Fitting a helical minibinder to an ArsR family regulator

An arginine sits on a loop of our target, offering both a positive charge and a long side chain to lean against. The target is an ArsR family transcriptional regulator from Ferrovibrio, and the site runs from that loop across neighbouring strands and helices.

The target's sequence: MSSFDQTIAEHRRLAILRVLTKAPGHSANCSLLTDATNHLGVAGTRDQVRGDMRWLSDQGLVTLEELRHLLVARITQAGVDVAGGLSRRDGVKKPSPADSL

The starting binder, 88 residues long: DEEEEEEKIKEINEEIGDLFEEAIELIEVLQEKLEELKESKDDEEKRKQVVRQLEIVVGNLKLVNKFLKEKIIKLIEDIEILEGIINQ

The predicted pose of the binder on its target:
Amino acid sequence: MSSFDQTIAEHRRLAILRVLTKAPGHSANCSLLTDATNHLGVAGTRDQVRGDMRWLSDQGLVTLEELRHLLVARITQAGVDVAGGLSRRDGVKKPSPADSL
Amino acid sequence: DEEEEEEKIKEINEEIGDLFEEAIELIEVLQEKLEELKESKDDEEKRKQVVRQLEIVVGNLKLVNKFLKEKIIKLIEDIEILEGIINQ
Repeated sequence: MSSFDQTIAEHRRLAILRVLTKAPGHSANCSLLTDATNHLGVAGTRDQVRGDMRWLSDQGLVTLEELRHLLVARITQAGVDVAGGLSRRDGVKKPSPADSL
Repeated sequence: DEEEEEEKIKEINEEIGDLFEEAIELIEVLQEKLEELKESKDDEEKRKQVVRQLEIVVGNLKLVNKFLKEKIIKLIEDIEILEGIINQ
């Protein structure tokens, strides 16, 4: 994975957390997260977003649930703290005013 | 410039179609969970689990609705731009 690709993945993970913090019920499935991150201009395939969801779950920043064939992420308090810049996690881009779209 | 705007409209239309497919899938899950709720009348733990899952499905439907509203606004804007190009 190139340094550029790693930077994009870190930005995409932050975008996922921010979408989840604003989502009704603080949860969203993989298809909706893919749509949301691409809408925000952060490139990612559904497979890449699915990988990010699993990575975020491994870090305790989201929890995952499968409903039928939907993979759903729900943000944890730790994830909210990272999305808001109250804590830092290697592998997630540090939020700043310049990251607002 | 006209062709560029037509391409944007086509892309937004495809995204709207994808969101409708998402809504249909979520409705199917909702129907399954409602049936599970009926089948779990005597199992309080199962009923609590199903209600939480219904809340997840409803939240995702709300998000689909939000995205649809945003896409429709962008579609209207792009159509207005196209109309301006044609009328010049």

Every structure and outcome described here comes from computational prediction, and none has been measured.

Initially, the binder's first helix lies along the target's Arg68, His69 and Leu70, while its second meets Glu65, Leu67, Pro24 and Leu32, among others. Each step makes replacements in the running best and is compared with it.

What happens with E70D, which shortens a second-helix glutamate that grazes the target's His39? Predicted binding is essentially unchanged, and the starting design stays. The aspartate has no lasting contact, suggesting that the original touch matters little.

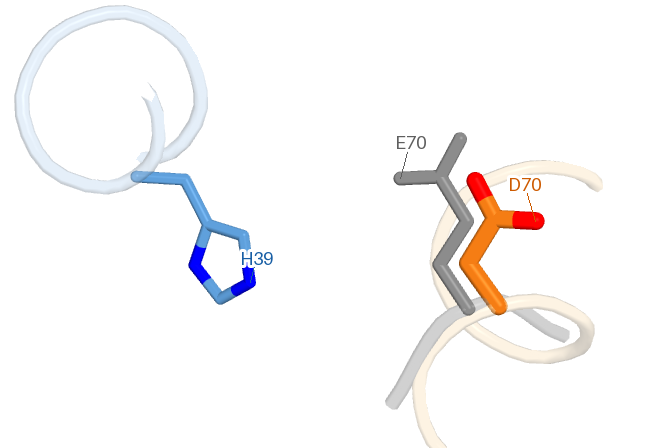
E70D beside the target's His39, with the old side chain in gray, the new in orange and target residues in blue. Dashes in these pictures mark polar contacts in a single prediction; the text goes by what most predictions agree on, which may be fewer bonds.

The binder's Val29 rests against the target's Arg68, so how does V29D fare? The modelled interface deteriorates. Although an acid might seem to suit arginine, the variant has no reliable placement on the target, leaving no contacts to explain the loss.

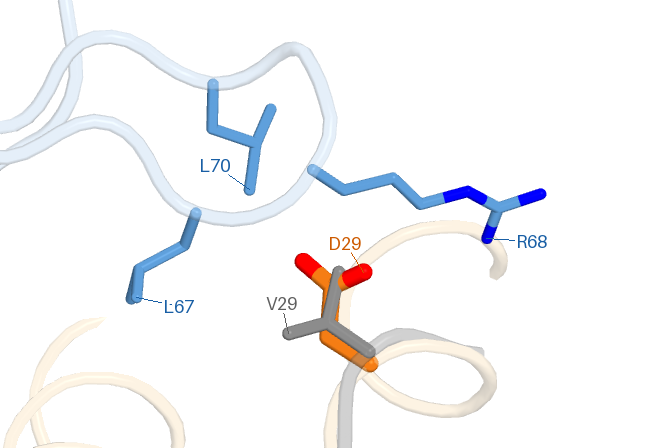
V29D laid onto the earlier design's pose, with the target's Leu67, Arg68 and Leu70.

What about Q53F, where the binder's glutamine hydrogen-bonds to the target's Glu65 and leans on Leu67? The predicted loss is large, and the bound arrangement becomes uncertain. Phenylalanine cannot make that hydrogen bond, and its bulky ring may sit poorly beside an acid.

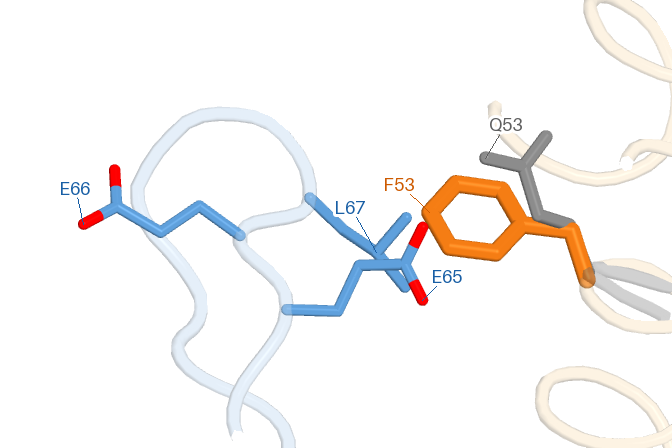
Q53F with the target's Glu65, Glu66 and Leu67.

Lys33, on the binder's first helix, only brushes the target's Leu67. What does K33L do? Predicted binding is improved, making this the running best. The new leucine settles against Leu67, plausibly a better match for that hydrocarbon than a charged lysine. Nearby, the binder's Val29 shifts from Arg68 to the target's Leu70, and its Glu36 takes over from Glu28 in a salt bridge with Arg68.

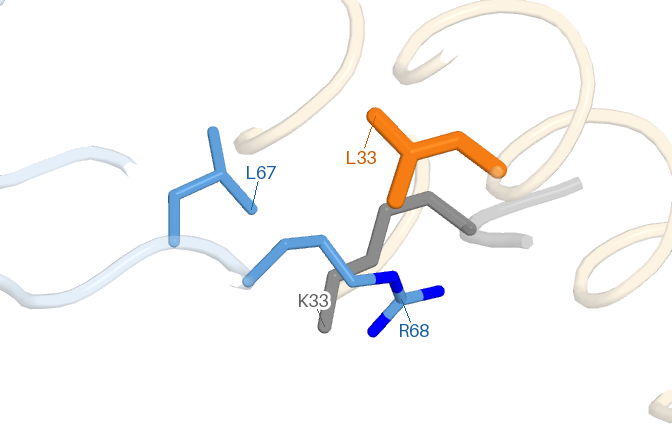
K33L with the target's Leu67 and Arg68.

Does D18E matter, given that the binder's Asp18 has no consistent partner? The result is about level, and the replacement is not kept. The longer acid approaches the target's Asp35, a like charge with little to offer it.

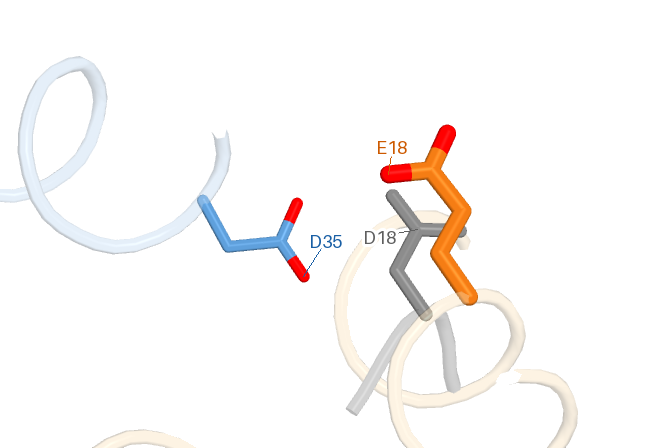
D18E with the target's Asp35.

How does E25F fare, replacing a glutamate that lies against the target's His69 and hydrogen-bonds to it? It is predicted to impair binding. The ring contacts the target's Leu70 instead, apparently too little compensation for the polar link.

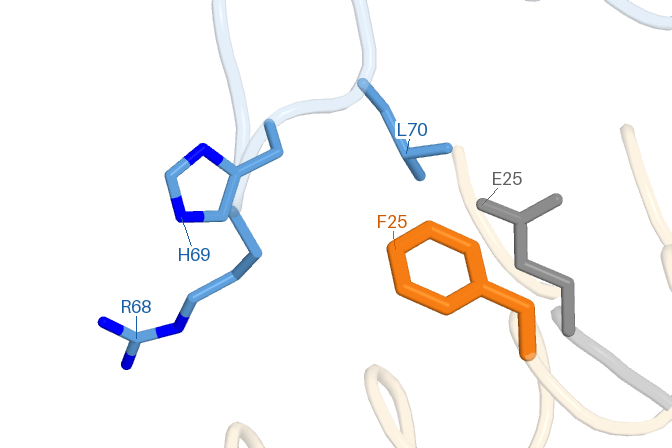
E25F with the target's Arg68, His69 and Leu70.

With the binder's Val29 now against the target's Leu70, what comes of V29M? The variant is inferior by the score. Methionine reaches both Arg68 and Leu70, but the binder's Glu22 and Glu25 lose their packing against the target's Ser31 and His69. The longer side chain may nudge the helix out of place.

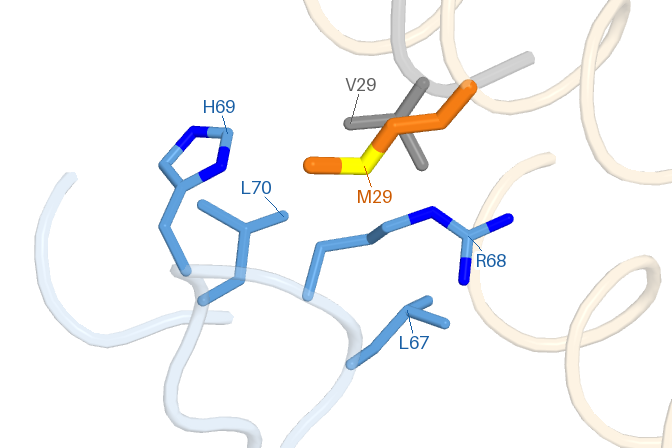
V29M with the target's Leu67, Arg68, His69 and Leu70.

What if E32P replaces a glutamate that forms a salt bridge with the target's Arg68? Predicted binding is reduced. Proline touches the arginine without pairing with its charge, and the binder's Glu25 loses hold of the target's His69. Proline's tendency to distort helices could contribute.

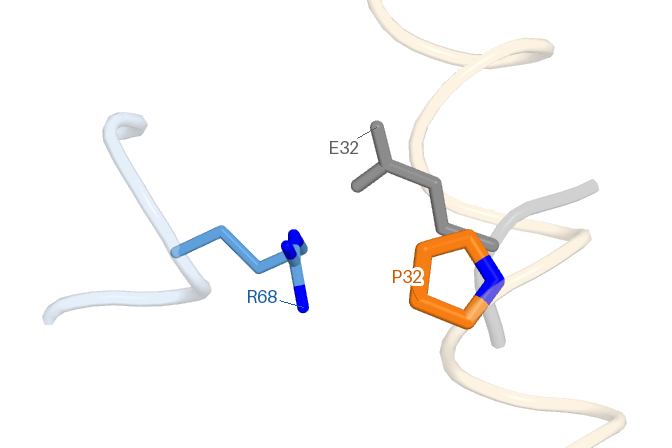
E32P with the target's Arg68.

The binder's Val57 and Gly59 lightly touch the target's Leu67 and Pro24, respectively. What follows from V57T+G59A? A predicted loss. Threonine still skims Leu67, alanine skims the target's Pro24, Gly25 and Ser27, and the binder's Val29 slips from Leu70 back to Arg68. Neither replacement can be blamed separately.

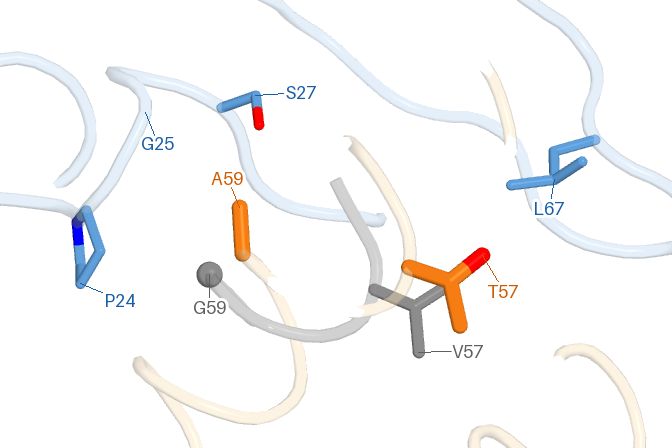
V57T+G59A with the target's Pro24, Gly25, Ser27 and Leu67.

What does V64A bring, trimming a second-helix valine that presses on the target's Leu32? The modelled interface improves, and the replacement is carried forward. Alanine only just reaches Leu32, and the binder's Glu22 loses a hydrogen bond to the target's Ser31. These contacts do not explain the gain, though relief of crowding is possible.

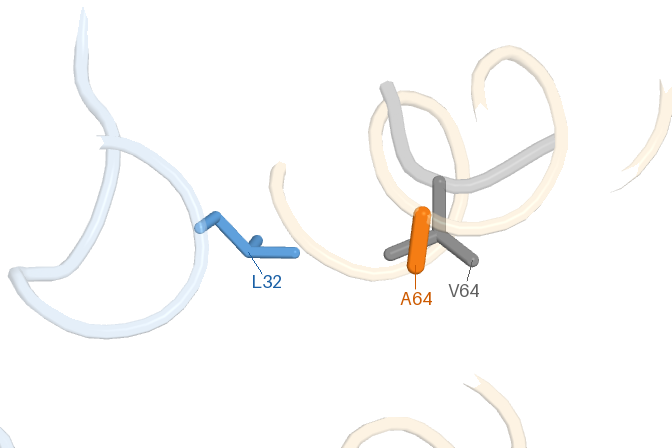
V64A with the target's Leu32.

The binder's Gln53 still bonds to the target's Glu65 and rests on Leu67, so how does Q53H compare? Predicted binding is about the same, and glutamine stays. Histidine preserves both interactions. Set beside phenylalanine, it suggests that a ring is acceptable here if it can donate a hydrogen bond.

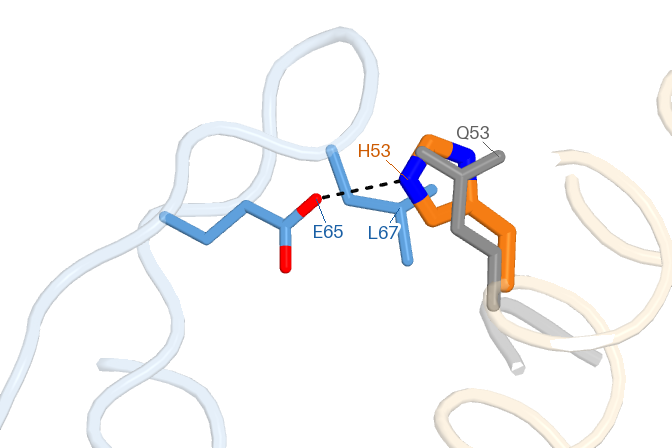
Q53H with the target's Glu65 and Leu67.

What about E22D, shortening a glutamate that touches the target's Ser31 close to the like charge of Asp35? This is a predicted gain and becomes the running best. The aspartate remains near Asp35 but lies against the target's Leu32, which the binder's Asn60 releases. The binder's Glu15 and Leu19 now meet the target's His39, and its Asp18 hydrogen-bonds to that histidine. The shorter side chain probably lets this stretch of helix draw closer.

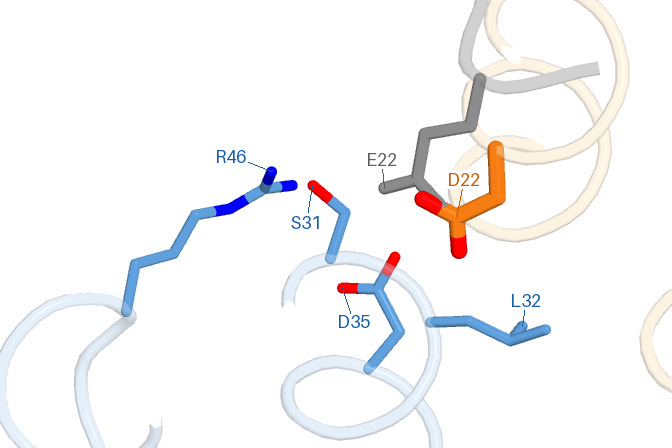
E22D with the target's Ser31, Leu32, Asp35 and Arg46.

The binder's Glu36 and Arg52 form salt bridges with the target's Arg68 and Glu65, respectively. What is the effect of E36R+R52H? The modelled interface deteriorates sharply. The new arginine finds no stable partner, the histidine hydrogen-bonds to Glu65, and the first helix's new contacts with His39 disappear. Losing both charge pairs is a likely cause, but their shares cannot be separated.

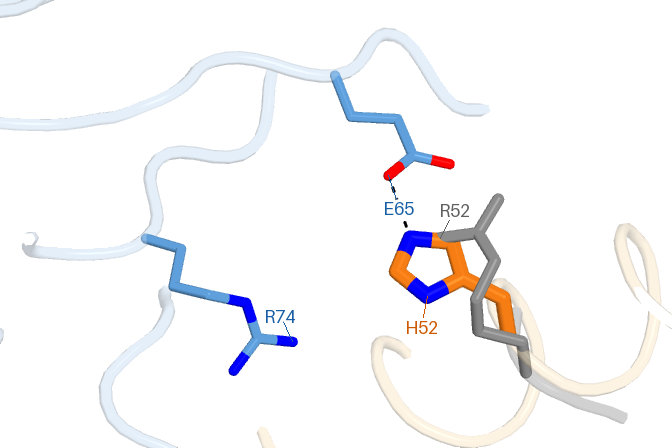
R52H with the target's Glu65 and Arg74.

What happens when L19N replaces a leucine lying against the target's His39? Predicted binding is reduced. Asparagine merely brushes the target's Asp35, and the binder's Asp18 loses its hydrogen bond to His39, although its Glu15 gains one. Leucine's nonpolar surface seems to support the histidine ring better.

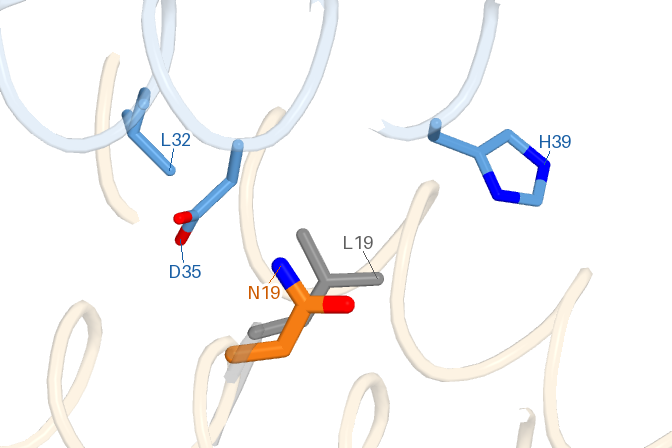
L19N with the target's Leu32, Asp35 and His39.

The binder's Glu25 now touches the target's Leu70 as well as bonding to His69. How does E25Y do? It is far inferior by the score. Tyrosine retains only Leu70, and hydrogen bonds elsewhere to the target's His39, Ser27 and Lys22 backbone vanish. Both aromatics tried here give up His69, which points to the value of that link.

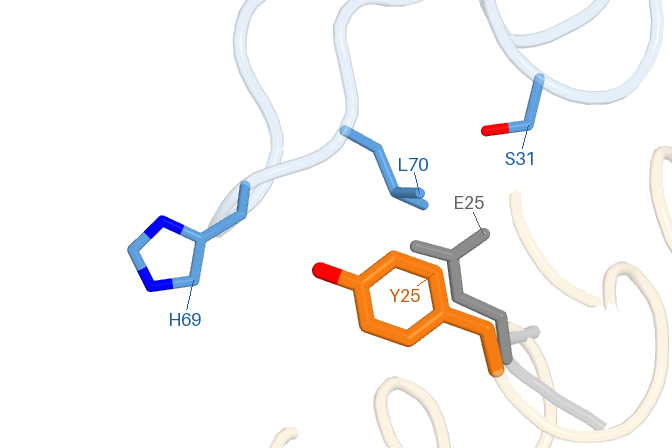
E25Y with the target's Ser31, His69 and Leu70.

What of F20K+E36D, changing a phenylalanine with no regular target contact and a glutamate paired with the target's Arg68? The pair is predicted to improve binding, and both join the running best. Lysine also stays off the target, while aspartate keeps the salt bridge. The binder's Asp22 gains a hydrogen bond to the target's Ser31 and its Asp18 meets Asp35, though contacts with the target's Lys22 and Val19 lapse. A small repositioning may be responsible, but neither replacement can take the credit alone.

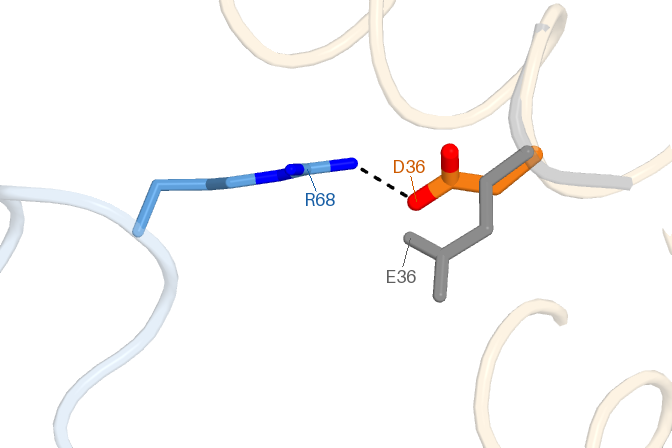
E36D with the target's Arg68.

How does E15V fare, where the binder's glutamate leans on the target's His39? The predicted loss is large. Valine makes no persistent contact, and the binder's Asp18 parts from Asp35 and His39, even as its Val29 and Glu32 gain packing against the target's Arg68. Valine may be too short to reach the histidine, and it is also less comfortable in a helix.

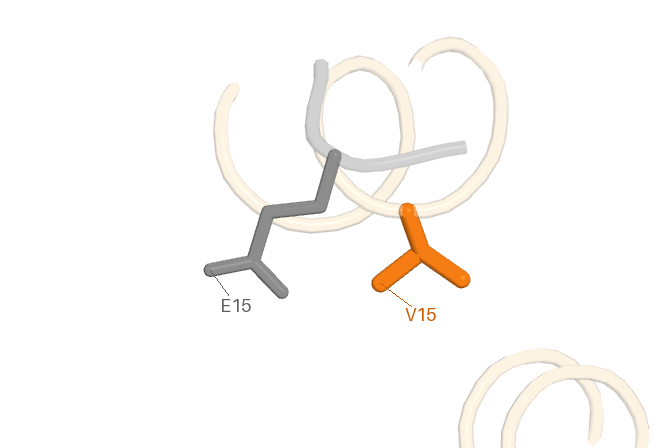
E15V with the old binder laid onto the new pose and no target residue close enough to draw.

The best design overall carries F20K+E22D+K33L+E36D+V64A. Its predicted binding is greatly improved over the start, and its interface is modelled with confidence.

Its sequence: DEEEEEEKIKEINEEIGDLKEDAIELIEVLQELLEDLKESKDDEEKRKQVVRQLEIVVGNLKLANKFLKEKIIKLIEDIEILEGIINQ

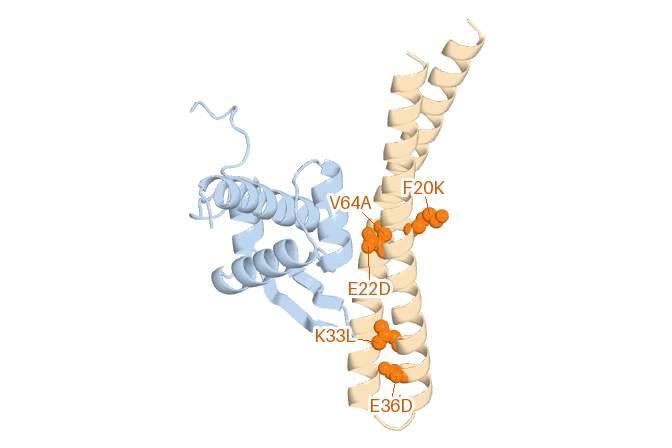
The whole final complex, with the target in pale blue, the binder in pale orange and side chains that differ from the start as orange spheres.

For this target, the predictions favor a first helix that holds both His39 and the Arg68 loop. At one end, the binder's Glu15, Asp18 and Leu19 surround His39, helped by a short aspartate at position 22. Further along, its Glu25 hydrogen-bonds to His69, a compact Val29 and a nonpolar Leu33 cover the target's Leu70 and Leu67, and acids at 32 and 36 pair with Arg68.

On the second helix, the favored design keeps Arg52 opposite the target's Glu65, a hydrogen-bond donor at 53, and Asn60 bonded to the target's Ser27 and Asn29. The binder's Ile56, Leu63 and Phe67 supply hydrophobic contact, though like Asn60 they are never varied, and alanine is preferred to valine at 64. The predictions argue against phenylalanine or tyrosine at 25, phenylalanine at 53, aspartate or methionine at 29, proline at 32, giving up the salt bridges at 36 and 52 together, and replacements at 15 or 19 that let go of the target's His39.